Editing an antibody Fv against an Alphaproteobacteria transcriptional regulator

The target is a transcriptional regulator from Alphaproteobacteria: MVDSTELAEVAVEASKILKAIANPDRLQILCMLVQEEMNVTSLEHATGIPQPRLSQHLARLRKEGLVTNQRNAKEIRYSLSSSEAQEIIALLHRLYCAPE

The starting Fv, numbered sequentially along each chain, is: VH: DVQLQESGPSLVKPSQTLSLTCSVTGDSVTSQEWSWIRKFPGNRLEYMGYVSYSGRTYYNPSLKSRISITRDTSKNQYYLDLNSVTTEDTATYYCANNRGYYWGQGTLVTVSA VL: DIVLTQSPATLSVTPGNSVSLSCRASQSVLRRLHWYQQKSHESPRLLIKFASQRESGIPSRFSGSGSGTDFTLSINSVETEDFGMYFCQQGLSRPKTFGGGTKLEIK

Predicted structure:
């Protein structure tokens, strides 16, 4: 049983995640990253979101803890870093995109 | 260069608590999600749970309320406590980052009287 | 829990030949299916992430394919250091789950 103080704290944290997801551009980025790790060039190609908007969205998602970047040799690759965000994106995919 | 190392007892008696430590070097214990995985005799792997970068935990329902994962940011360590163990908890225990890139060497824990 | 079924359980191969290992998920995991190698007395090593993305330092003879529920790890021209256990792991839904493994052994 969650007490009222604990519920309020959880609601604040969950609300920040939902606000970060609630944007068509950021949702497209997250839908790509649920399926694979990608560099900025691949994300731009897959989503059609041009620079500098793409980098601004990635910065927002990184600040909110939803994505992280990792240097892989000479490139920077982005990946989901929040298991909670991943579950939300997976749910949305199941509800909206899964015909079977 | 991220390195993980498990430490703790190799023998635990039934009904006791199994307690393990994972020491993290090359990264902060607050910088990503850190997990525990175990491998049973017979090569079955079980994902036990994680602690997030914000300190929130997730536990596999198969372990119910027996499991606790905690961390100590000043020591850069995170911990596994598994209560009320039985011989069925005999396994090799691994710490790993949740994305699975870095693993400790594993520590065999035997539960026997 | 999402069940991953690996087949075959054991695969005997002569070095130099090619093999394919199968992993089938009980429900779609999108492309969040990862392959690990585990040799005797070692910890698991990530080979392929997101069904087909080879991890840094992994030889090009390893490749992965599939999405949804059916996935394949292919090893072209097996070398003696490739013998050991191979596990698939889904990372889409909590709890993360592993397949039962395929043992690759010398014929």

All structures and binding outcomes here are computational predictions rather than measurements.

The first design makes the light-chain edit Q53R, which is predicted to be neutral. In CDR-L2, glutamine hydrogen-bonds to target E36 and the backbone of E37. Arginine forms a salt bridge with E37 but also lies against target R77, so attraction and repulsion may cancel. The starting design stays.

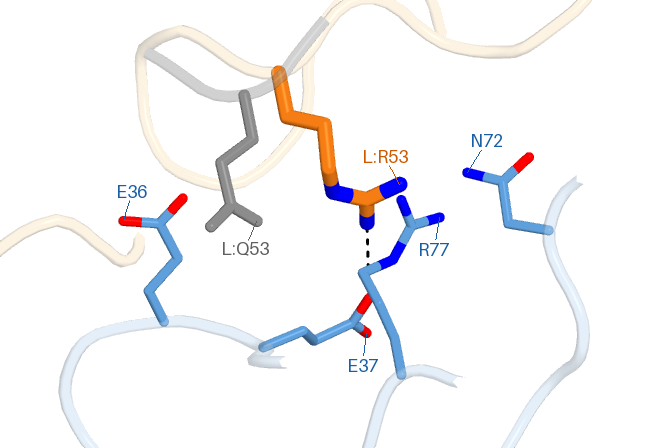
Light-chain Q53R near target E36, E37, N72 and R77, with the old side chain gray, the new one orange and target residues blue. Each close-up shows one of several predicted models, with close polar atoms joined by dashes; the text follows the consensus of the predictions, so the two can differ.

Pairing light-chain Q53R with heavy-chain G100L makes predicted binding stronger. The arginine now pairs with target E36, still beside R77, while neither glycine nor leucine at the CDR-H3 position holds a steady target contact. Since Q53R alone changes little, leucine seems to matter, perhaps by shaping its loop, though the contacts do not show how. Both edits carry forward.

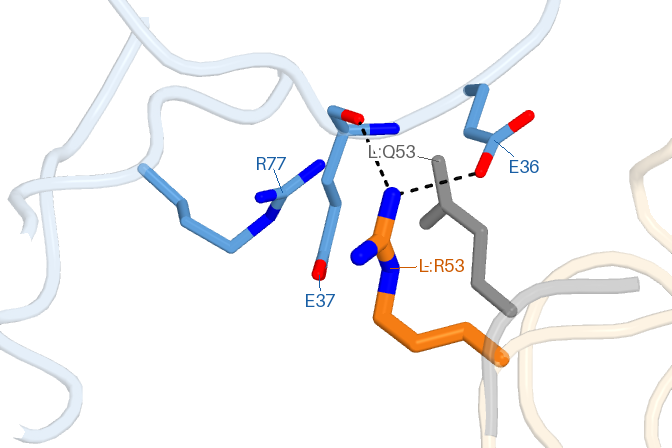
Light-chain Q53R with target E36, E37 and R77.

Heavy-chain Y102H leaves the modelled interaction about the same. This CDR-H3 tyrosine only grazes target Q70, and histidine finds no lasting contact, so there seems little to lose. Tyrosine stays.

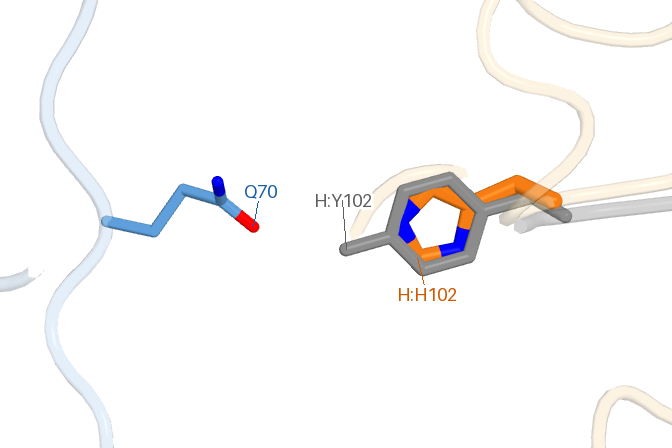
Heavy-chain Y102H beside target Q70.

With light-chain R31Y and R94N, predicted binding is weaker. In CDR-L1, a salt bridge to target E36 gives way to tyrosine packing against Q35. In CDR-L3, asparagine keeps the backbone hydrogen bond to target E87 but loses arginine's packing there and its salt bridge to E84. Removing two positive charges from an acidic interface is the likely cost, and both edits are dropped.

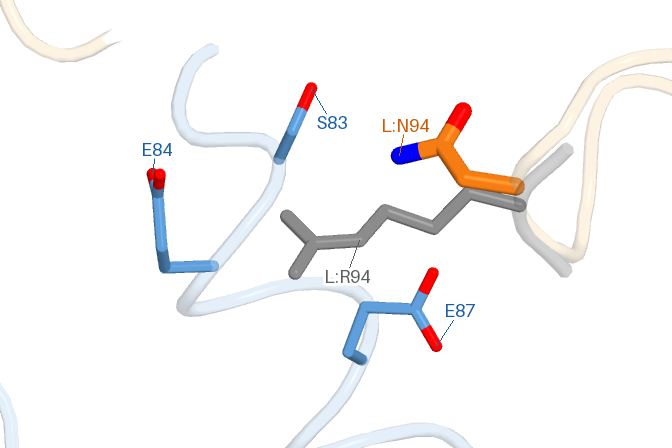
Light-chain R94N with target S83, E84 and E87.

Next come heavy-chain E33S and light-chain L92Y, and the modelled interaction gets much weaker. The CDR-H1 glutamate hydrogen-bonds to both the backbone and side chain of target S83, while the CDR-L3 leucine rests against target A90. Serine may be too short or tyrosine too bulky, but the variant cannot be placed reliably, so its contacts are unknown. Neither edit is kept.

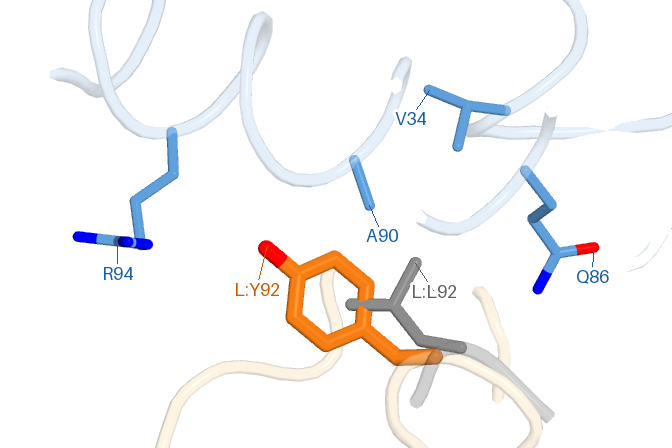
Light-chain L92Y, laid onto the earlier design's pose, with the target's V34, Q86, A90 and R94.

Heavy-chain Y101Q is predicted to be neutral. The CDR-H3 tyrosine's hydrogen bond to target E37 disappears, and glutamine merely brushes Q70. Light-chain R53 switches its salt bridge from target E36 to E37, which may compensate. The best design so far is unchanged.

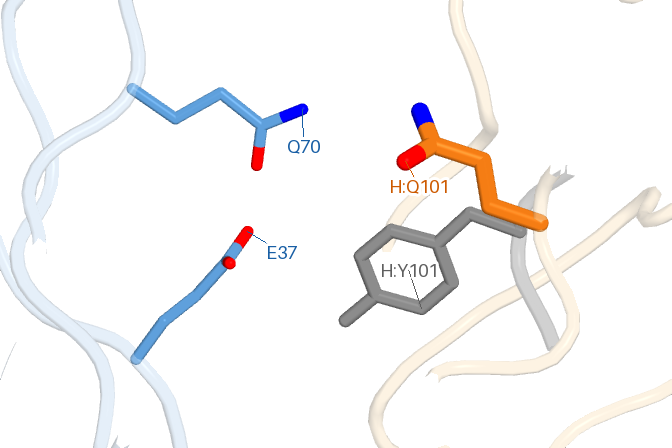
Heavy-chain Y101Q with target E37 and Q70.

Combining light-chain F50Y and R94N weakens predicted binding. Either aromatic ring in CDR-L2 lies against target E36 and E37. Asparagine hydrogen-bonds to target E87, but the E84 salt bridge is again lost, as is the bond from heavy-chain S54 to target E13. That casts suspicion on R94N without isolating it, and the pair is discarded.

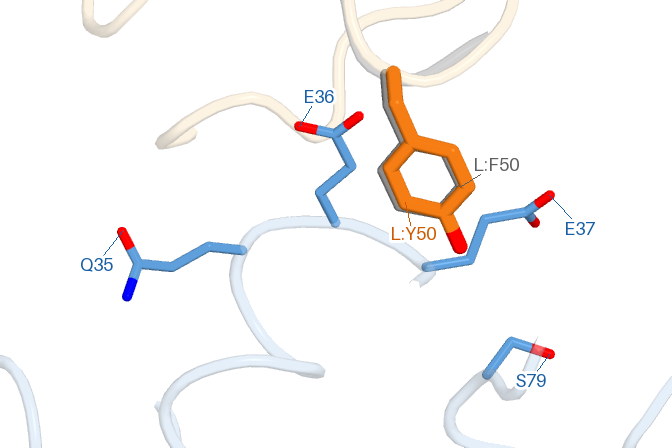
Light-chain F50Y with target Q35, E36, E37 and S79.

Heavy-chain N98V and R99Q, neighbours in CDR-H3, are together predicted to be deleterious. Glutamine preserves arginine's hydrogen bond to target S79, but valine's side chain cannot replace asparagine's bond to S83 and hardly reaches S81. The missing bond, the missing charge or both could be responsible. The original residues stay.

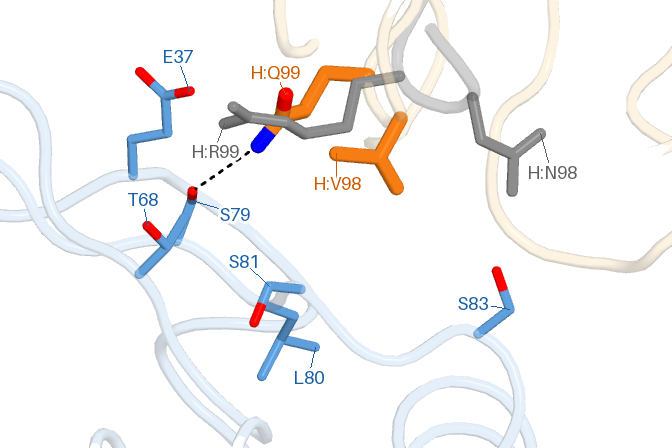
Heavy-chain N98V and R99Q with target E37, T68, S79, L80, S81 and S83.

With heavy-chain Y53R, the modelled interaction gets stronger. The contacts do not explain this: the CDR-H2 tyrosine hydrogen-bonds to the backbone of target G65, whereas arginine only skims R62 and G65. Extra positive charge may suit the generally acidic site. This becomes the best design so far.

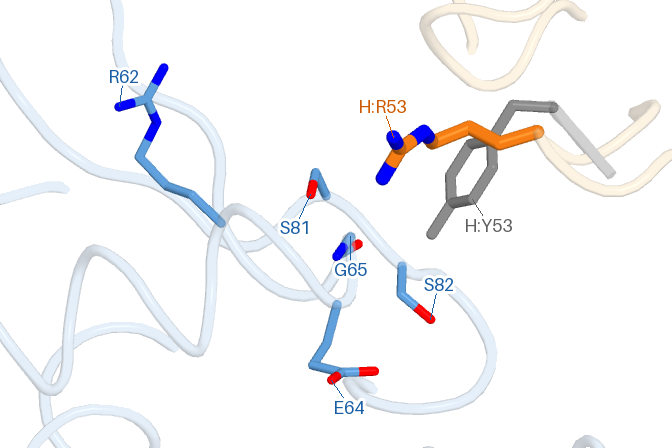
Heavy-chain Y53R with target R62, E64, G65, S81 and S82.

Light-chain L30Q with R94N makes predicted binding far weaker. The CDR-L1 leucine sits against target H93, while glutamine makes only glancing contact with V34 and Q35. Asparagine gives up the salt bridge to target E84 and nearly all contact with E87, and light-chain L92 comes away from target A90. Both loops appear to loosen their hold on this helix, and the edits are dropped.

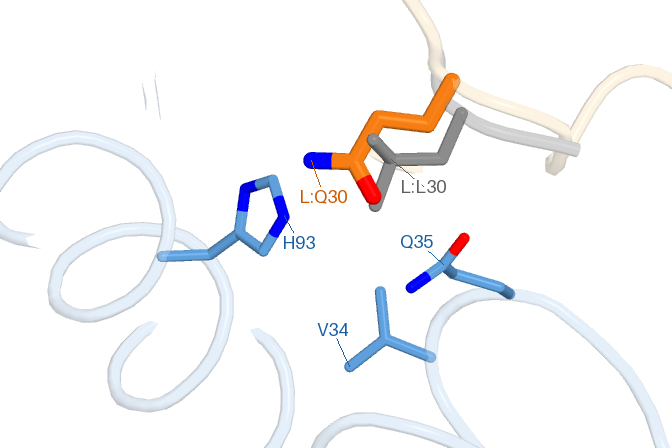
Light-chain L30Q with target V34, Q35 and H93.

The design with heavy-chain S52N and light-chain S93L has stronger predicted binding. In CDR-H2, serine has no steady partner, but the longer asparagine hydrogen-bonds to target E84. The CDR-L3 leucine stays peripheral, lightly touching target E87 and now A90. Heavy-chain R56 and Y101 also gain packing against target V10 and E37, respectively. The new hydrogen bond is a plausible cause, although neither edit is tested alone. Both carry forward.

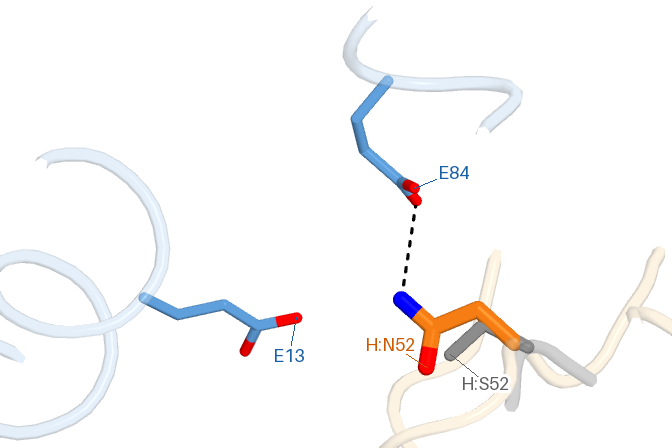
Heavy-chain S52N with target E13 and E84.

Heavy-chain E33T plus light-chain L92S is predicted to be strongly deleterious, and no dependable binding geometry emerges. Threonine lacks glutamate's reach and charge for bonding to target S83, and serine offers little nonpolar surface to A90. These positions again change together, so either or both could be the sensitive one. Neither edit is kept.

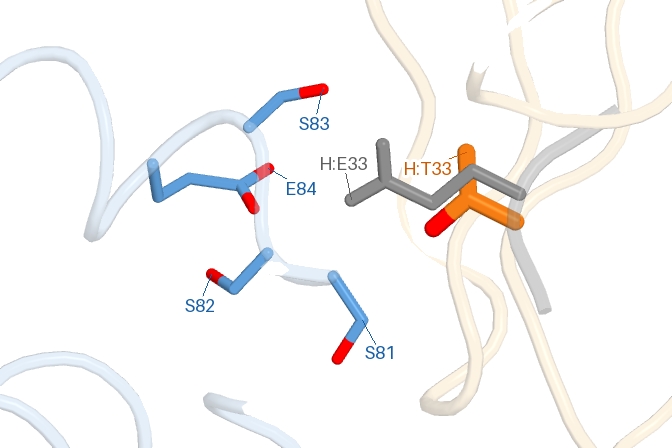
Heavy-chain E33T with target S81, S82, S83 and E84.

After heavy-chain N52K, the modelled interaction gets weaker. Lysine replaces the hydrogen bond to target E84 with salt bridges to E13 and E84, but heavy-chain E33 loses both hydrogen bonds to target S83 and its packing against S82. Those contacts seem to be worth more than the added charge pairs, so asparagine stays.

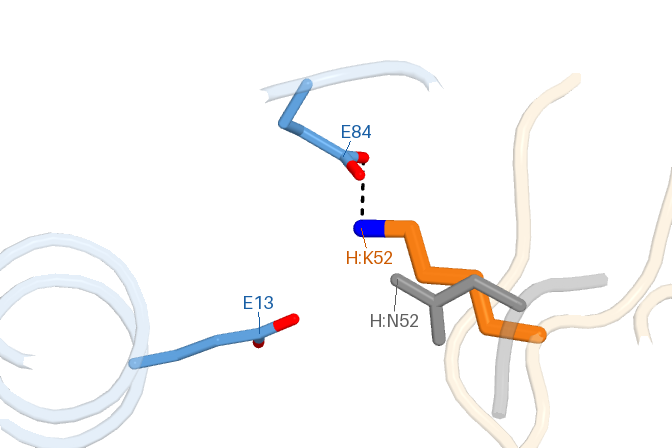
Heavy-chain N52K with target E13 and E84.

Heavy-chain Y102W leaves predicted binding essentially unchanged. Tryptophan, like tyrosine, only just meets target Q70. Together with the histidine result, this suggests a fringe position where ring size matters little. The edit is not adopted.

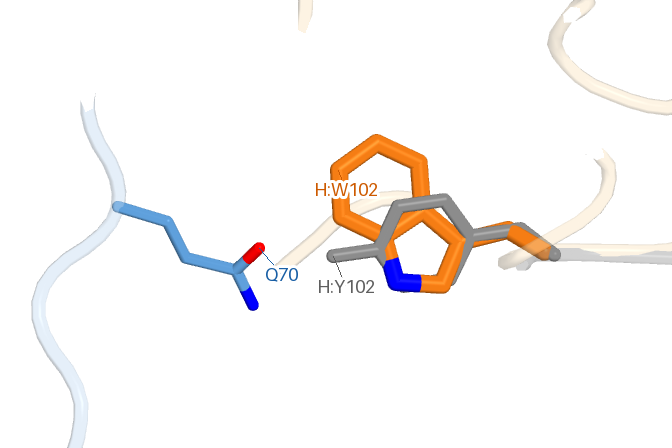
Heavy-chain Y102W beside target Q70.

Light-chain G91E and L92V are jointly predicted to be deleterious. Both original CDR-L3 residues hydrogen-bond to target Q86 through their backbones. Glutamate keeps its bond, but valine loses both leucine's bond and its packing against A90. The shorter, branched side chain may fit poorly, and added negative charge may also hurt. Both edits are dropped.

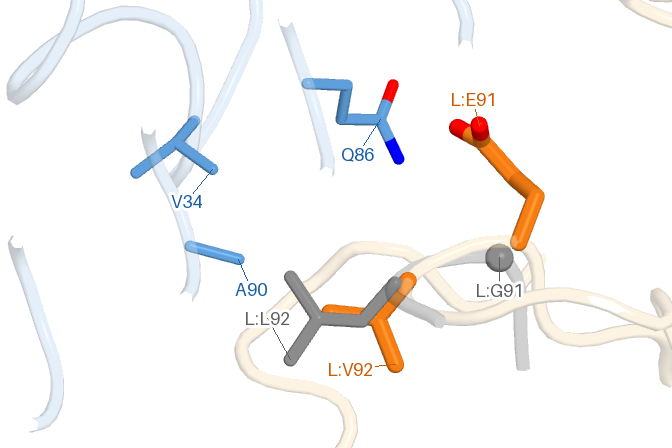
Light-chain G91E and L92V with target V34, Q86 and A90.

The best design overall carries heavy-chain S52N, Y53R and G100L with light-chain Q53R and S93L, and its predicted binding is far stronger than at the start, with a confidently modelled interface: VH: DVQLQESGPSLVKPSQTLSLTCSVTGDSVTSQEWSWIRKFPGNRLEYMGYVNRSGRTYYNPSLKSRISITRDTSKNQYYLDLNSVTTEDTATYYCANNRLYYWGQGTLVTVSA VL: DIVLTQSPATLSVTPGNSVSLSCRASQSVLRRLHWYQQKSHESPRLLIKFASRRESGIPSRFSGSGSGTDFTLSINSVETEDFGMYFCQQGLLRPKTFGGGTKLEIK

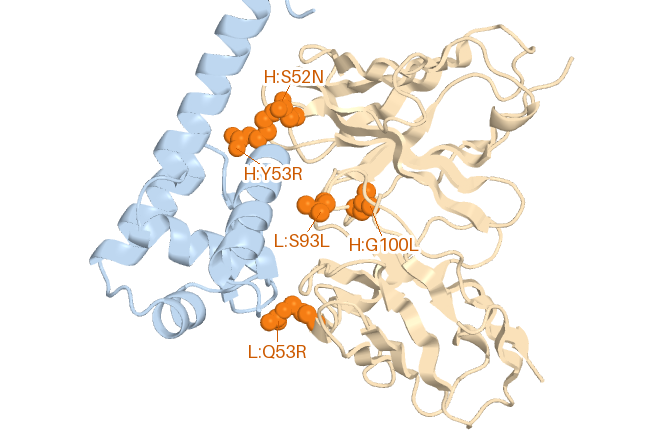
The final complex, with the target pale blue, the binder pale orange and side chains that differ from the start as orange spheres.

The predictions favor positive side chains facing the target's glutamates: light-chain R31, K49 and R53 and heavy-chain R99 around target E36 and E37, light-chain R94 at target E84 and E87, and heavy-chain R56 at target E13. Around target S83 and E84, they favor well-placed hydrogen-bonding groups, supplied by heavy-chain E33, Y50, N52 and N98. Light-chain leucines 30 and 92 cover target V34, H93 and A90, and light-chain F50 lays an aromatic ring across target Q35 to E37. Target Q86 is held by light-chain R32 and the backbones of G91 and L92.

For predicted binding, the things to avoid are stripping arginines from the acidic patches, replacing those two leucines, and disturbing the hydrogen bonds to target S83, even in exchange for new salt bridges. Most of these warnings rest on paired edits, so each residue's share remains uncertain.